Mutations in a minibinder against a Brassicaceae papain-family peptidase

The starting design was an 80-residue helical minibinder, set against a strand-and-loop surface of a Brassicaceae peptidase C1A papain C-terminal domain-containing protein. All structures and binding outcomes here were computed, not measured.

Target sequence: MMQIRGFQAVPVNNERALLQAVSRQPVSVSITARAASFNHYAGGVYNAPECGINVNHAVTFVGYGTSPEGIKYWLAKNSWGKTWGENGYIRLRRDVEWPQGMCGIAQSPCYPVA

Starting binder: MSEEIRKLAEEIVEIIVNSGGNIDPAMEEFKKVMDSLSPEERDEFGRALLKAAKEESKEHAEYPKFMISNYDPDFLKRLN

Predicted complex (target, then binder):
């Protein structure tokens, strides 16, 4: 039985701080899933600044990496089943040029505390 | 399950545990192992890897699922 007493917020608009948090545990992040390209995402590192930053959805960041092409990414688990994305996962471009992150993922990250 | 396959799976899990969320080291070693195995051995290794990671922690089981499905998209469909 999991007991959660609250949530710890990650410093906002700071992908470096988010990296530190993800290195220690999964992190819940808010994301905008409004773009058609997000809804139809089928694989690769998602790099679509047109997705915006007006968040309306949550995903779980479970890790990070760098693609063979040298693109840094976040590894996130979505809740839309295994047929979406990469078996239910999305790789989102990491360390973008704006503080909110790709699709706003750096705006309100948090993780549960017991 | 062969002891060699079990040891390879445990080695990958150790990399996952020690990489602080960075999947690159484990993914690199995973691909080397998979490329060296026959198809039958790959299925055995994938099952061993999922089992070893789940025994380590629920959180670590996500990395093998992603790694396996990236290499063989149909693998998880063959389980049950």
């Amino acid at each position: 039985m999991m007991q959660i007493r609250g949530f710890q917020a990650v410093p906002v608009n700071n992908e470096r701080a988010l990296l530190q948090a993800v290195s220690r545990q999964p992190v819940s992040v808010s994301i905008t899933a409004r773009a058609a390209s997000f809804n139809h995402y089928a694989g690769g590192v998602y790099n679509a600044p047109e997705c915006g930053i007006n968040v309306n959805h949550a995903v779980t960041f479970v890790g990070y990496g760098t693609s063979p092409e040298g693109i840094k990414y976040w590894l996130a688990k979505n809740s839309w089943g295994k047929t979406w994305g990469e078996n239910g996962y999305i790789r989102l471009r990491r360390d973008v040029e704006w503080p909110q992150g790709m699709c706003g993922i750096a705006q309100s990250p948090c993780y549960p505390v017991a | 399950m062969s002891e060699e396959i079990r040891k390879l799976a445990e080695e990958i899990v150790e990399i996952i545990v020690n990489s602080g969320g960075n999947i690159d080291p484990a993914m690199e070693e995973f691909k080397k192992v998979m490329d060296s195995l026959s198809p039958e051995e790959r299925d055995e290794f994938g099952r061993a890897l999922l089992k070893a990671a789940k025994e380590e922690s629920k959180e670590h089981a996500e990395y093998p699922k992603f790694m396996i499905s990236n290499y063989d998209p149909d693998f998880l469909k063959r389980l049950n």

The binder touched the target in two places. Around the start of helix 2, its G21 and I23 made backbone hydrogen bonds with target Y64, N22 lay against that tyrosine, and D24 met target G65 and T66. Along helix 4, binder E59 rested on target P26, E62 on K77, Y63 on V62, F66 on L75, Y89 and R91, and S69 on N87. Each candidate was compared with the best design so far, called the parent; all mutations were in the binder.

I23→R + S69→Y likely made the binder much looser than the parent. I23 had packed on target Y73 and S69 on target N87, but the larger replacements yielded no reliable pose, and their effects could not be separated.

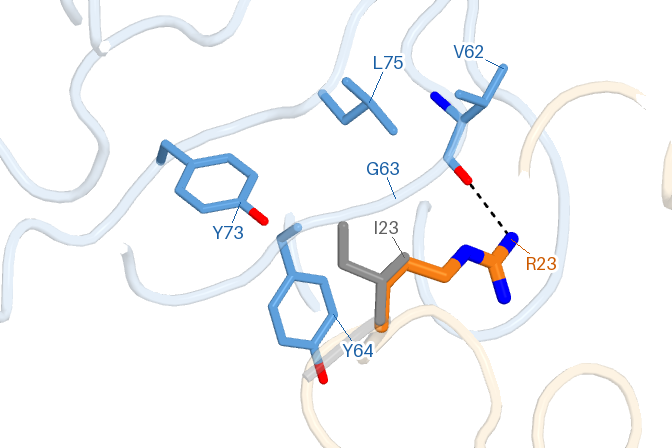
I23→R near target Y64, Y73 and L75, with the old side chain gray, the new one orange and target residues blue. Here and below, any dashes link polar atoms that lie close in one sampled model; the discussion ignores those that don't recur across predictions.

A61→L was about equivalent to the parent in predicted binding and was not kept. Neither side chain at this helix 4 position touched the target steadily, although binder Y63 gained a contact with target G63.

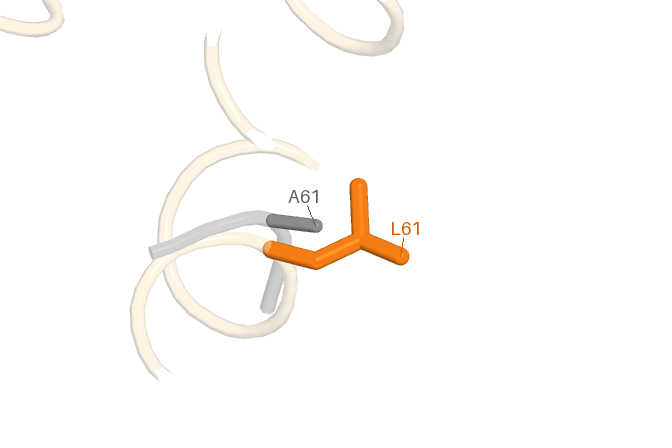
A61→L, with no target residue close enough to be drawn.

The binder was next changed by I23→F, and modelled binding was impaired. The backbone bond with target Y64 survived, but packing on target Y73 disappeared, despite small gains at binder D24 and E62. A rigid ring may have fitted this spot less well than the branched isoleucine.

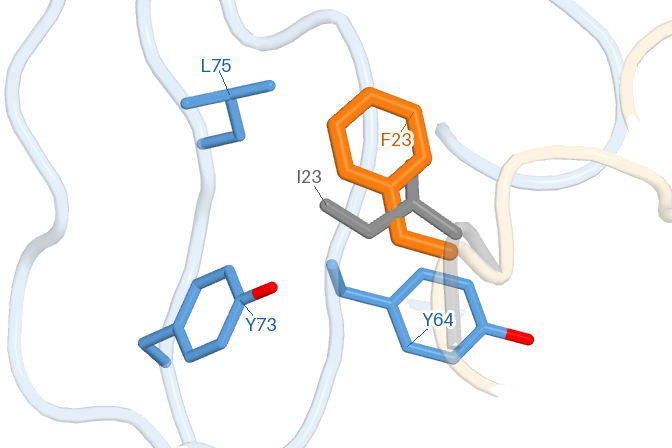
I23→F beside target Y64, Y73 and L75.

Per the model, I23→F + E62→S + Y63→F + K77→D probably lowered affinity sharply. No dependable pose emerged. Besides repeating I23→F, the set removed the glutamate that formed a salt bridge with target K77 and a hydrogen bond with target Y89, both plausible losses. The binder's own K77, in helix 5, had made no steady contact.

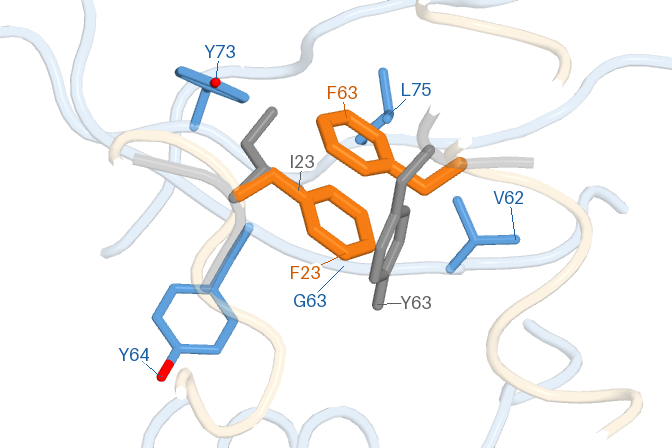
I23→F and Y63→F near target V62, G63, Y64, Y73 and L75.

N22→Q + E62→M likely gave a looser binder. Q22 still lay on target Y64, whereas M62 packed on target V62 and Y89 without the salt bridge or hydrogen bond. Binder D24 and S69 also lost packing. The missing carboxylate was the likelier cause, though it was not isolated.

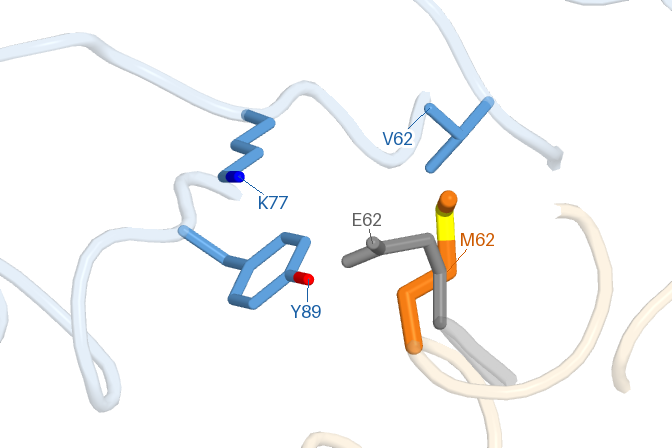
E62→M among target V62, K77 and Y89.

M27→F + E44→V + Y63→F + N70→D was predicted to bind more strongly than the parent, and replaced it. Without its hydroxyl, residue 63 gave up a hydrogen bond to the backbone of target V62 and packed on target G63 and L75, a nonpolar setting suited to phenylalanine. F27 grazed target Y73, and binder E62 gained packing on target Y89. Neither V44 nor D70 made steady contact in this model, and no single mutation could be credited.

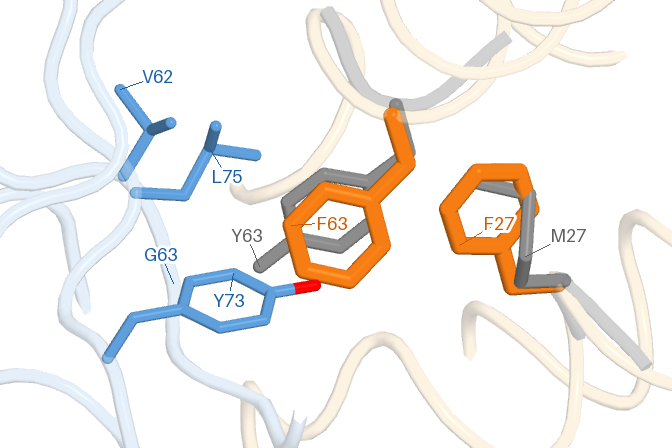
Y63→F and M27→F with target V62, G63, Y73 and L75.

The change N22→S had no net effect on computed binding and was dropped. Serine lay against target Y64 as asparagine had, suggesting that this loop contact did not need the amide.

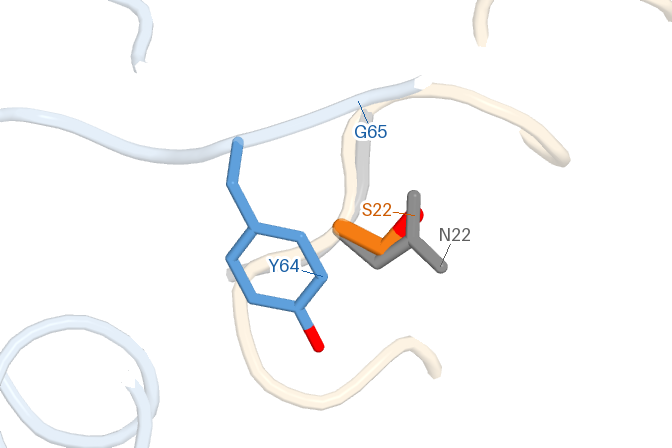
N22→S beside target Y64 and G65.

According to the model, G20→A + H60→I probably boosted affinity, and both were carried forward. The contacts did not explain the gain. G20's backbone bond to target Y64 gave way to light contact with target S23 and Y64, although later models showed the bond at A20. I60 lost the histidine's slight contacts with target V22, S23 and V62, and binder F63 left target L75.

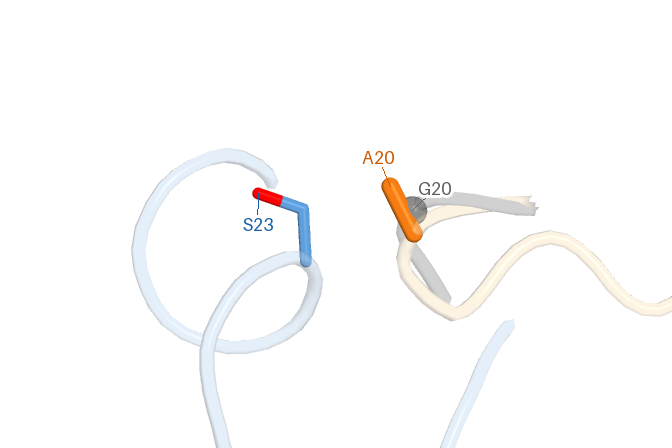
G20→A near target S23.

A61→L, tried again on this parent, likely made the binder tighter and was kept. The position still had no steady target contact, so the interface offered no explanation. Given the earlier neutral result, any benefit may have depended on the intervening mutations, such as the adjacent I60.

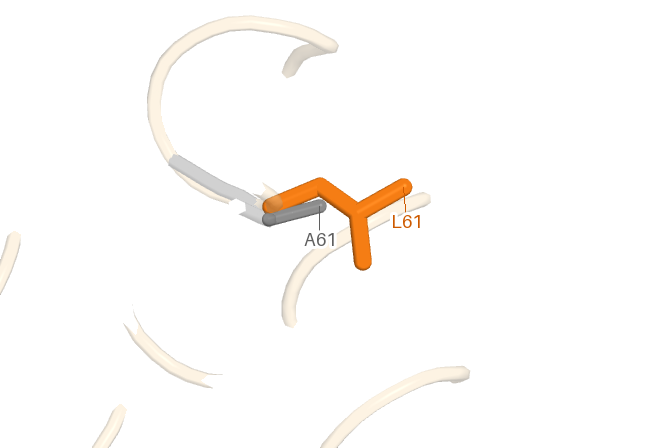
A61→L, with no target residue within drawing range.

E62→R was far weaker than the parent in predicted binding, with no trustworthy pose. The glutamate had packed on target V62, K77 and Y89, pairing with the lysine's charge and hydrogen-bonding to the tyrosine. Arginine presumably turned that attraction into repulsion.

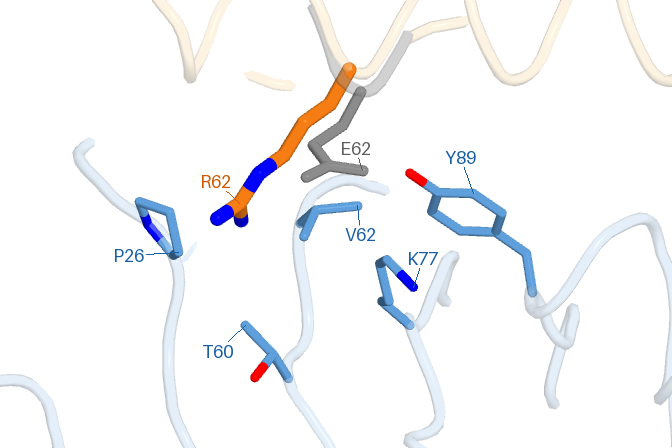
E62→R near target P26, V62, K77 and Y89.

The binder was then changed by D24→Q + K65→V + F66→H + S69→Y, and a severe impairment of modelled binding followed. The model could not place it with confidence. D24 had hydrogen-bonded to target T66, K65 had packed on target Y89 despite the like charge of target K77 nearby, and S69 had touched target N87. F66 had covered target L75, E86, Y89 and R91, which a smaller, more polar histidine might do poorly. Any of the four could have contributed.

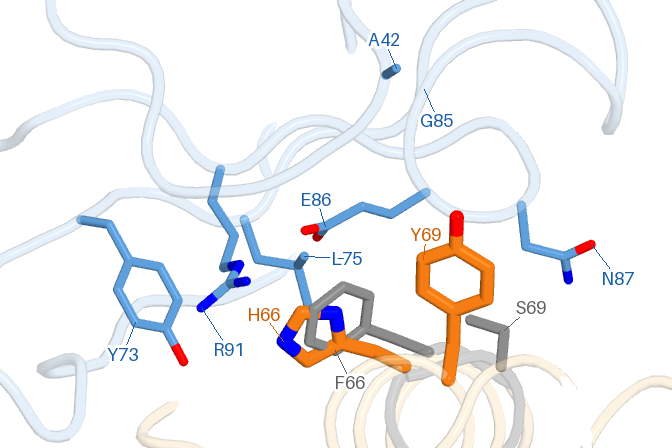
F66→H and S69→Y near target L75, E86, N87 and R91.

Per the model, G21→K probably cut affinity steeply. Lysine retained the backbone bond with target Y64 and added packing on target V22 and S23, but neighboring binder A20 lost its own bond to Y64. The loop may have needed glycine's small size or backbone freedom to lie along the strand.

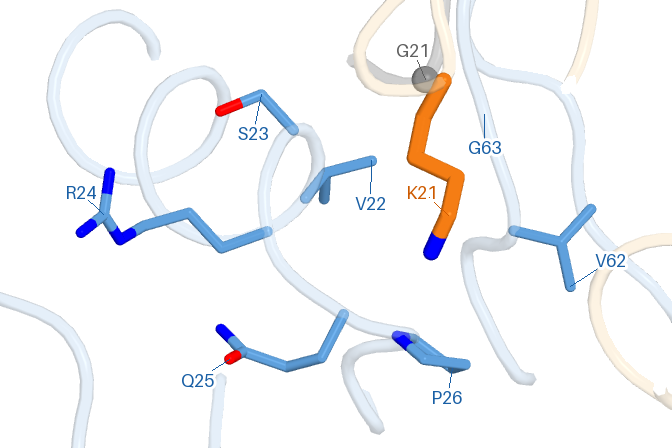
G21→K near target V22, S23, P26 and V62.

E62→Q + F63→R likely left the binder far looser, and its pose was uncertain. Glutamine preserved the glutamate's shape but not its charge for target K77, while arginine put a charge where a ring had rested on target G63. Either could have been costly.

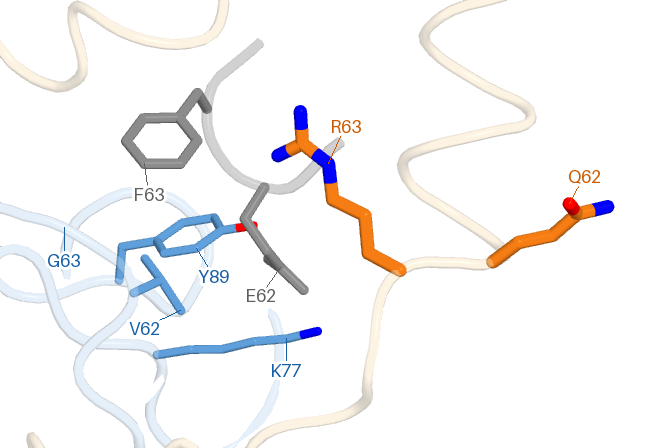
E62→Q and F63→R, laid onto the parent's pose, with target V62, G63, K77 and Y89.

I23→R alone was predicted to bind much more weakly than the parent, and gave no credible pose. By then, isoleucine's only steady contact was its backbone bond with target Y64. A long, charged side chain was probably ill suited to the neighboring hydrophobic surface of target Y73 and L75.

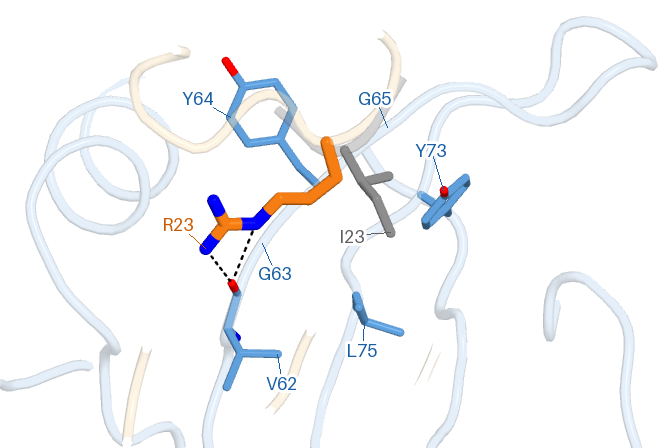
I23→R near target Y64, G65, Y73 and L75.

The change E62→Y + F66→W greatly impaired computed binding. Y62 still packed on target V62, K77 and Y89 but made neither the salt bridge nor the hydrogen bond. W66 kept most of the phenylalanine's packing and hydrogen-bonded to target E86, while binder D24 lost packing on target T66. The result was consistent with a need for the carboxylate, though tryptophan's bulk may also have mattered.

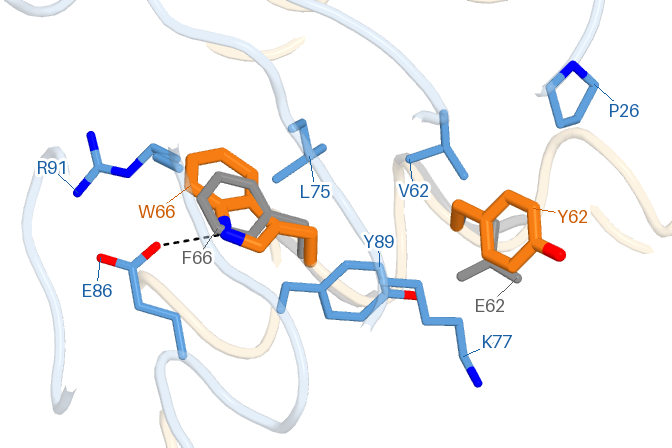
F66→W and E62→Y with target V62, L75, K77, E86, Y89 and R91.

In the model, D24→S + E62→R probably lowered affinity greatly, leaving no reliable pose. Serine replaced the aspartate that engaged target G65 and T66. Because the charge reversal beside target K77 had been so damaging alone, this candidate revealed little about position 24.

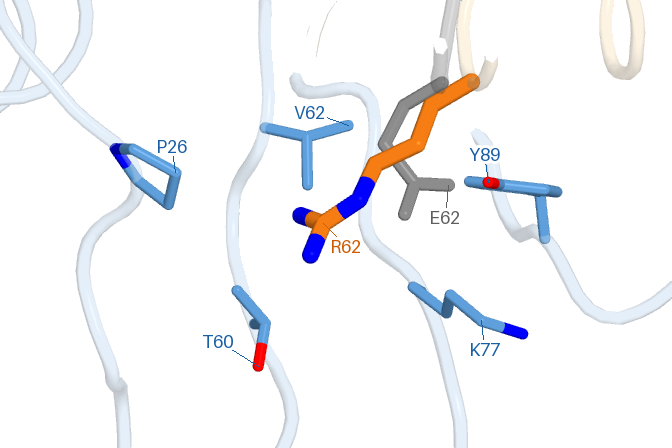
E62→R with target P26, T60, V62, K77 and Y89.

I23→M + E59→D likely produced a much looser binder. M23 kept the backbone bond with target Y64 and added packing on target Y64 and L75, and the shorter D59 still reached target P26. Binder A20, however, lost its bond to Y64. A shift of the loop was possible, but the contacts did not clearly account for so large a drop.

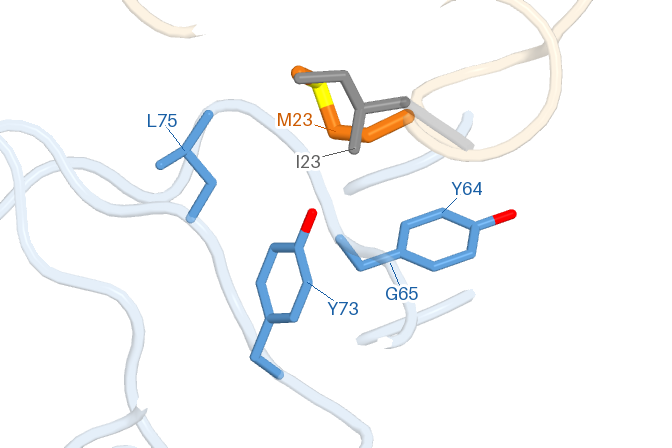
I23→M near target Y64, G65, Y73 and L75.

The best design carried G20→A + M27→F + E44→V + H60→I + A61→L + Y63→F + N70→D. It had a confidently modelled interface and was predicted to bind far better than the start. In this complex, binder D70 formed a salt bridge with target R91, while also lying near the like charge of target E86.

Final binder: MSEEIRKLAEEIVEIIVNSAGNIDPAFEEFKKVMDSLSPEERDVFGRALLKAAKEESKEILEFPKFMISDYDPDFLKRLN

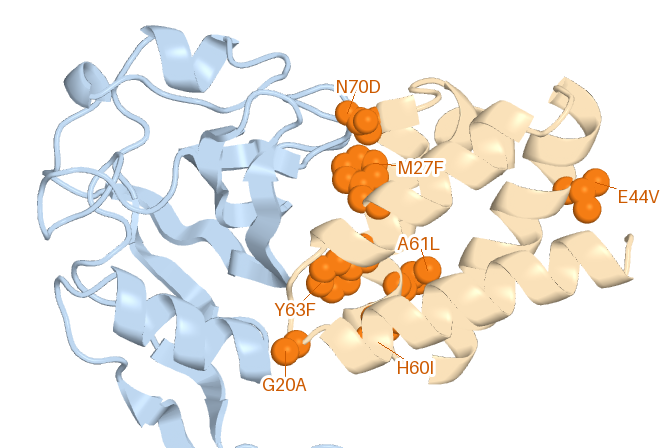
The final complex, with the target pale blue, the binder pale orange and side chains that differ from the start as orange spheres.

The predictions favored a binder holding two neighboring parts of this target. At the first, backbone hydrogen bonds ran from binder residues 20, 21 and 23 to target Y64, with glycine preferred over lysine at 21 and isoleucine over arginine or phenylalanine at 23. Position 22 accepted asparagine or serine, and D24 bonded to target T66. At the second, helix 4 needed glutamate at 62 facing target K77 and Y89: every candidate that replaced it fared worse, although only arginine was tested alone. Phenylalanines at 63 and 66 covered target G63 and the L75, Y89 and R91 patch, with serine at 69 and aspartate at 70 alongside, but their individual contributions were not isolated. The predictions argued against positive charge at binder positions 21, 23 and 62, and against trading the salt bridge or the backbone bonds for extra packing.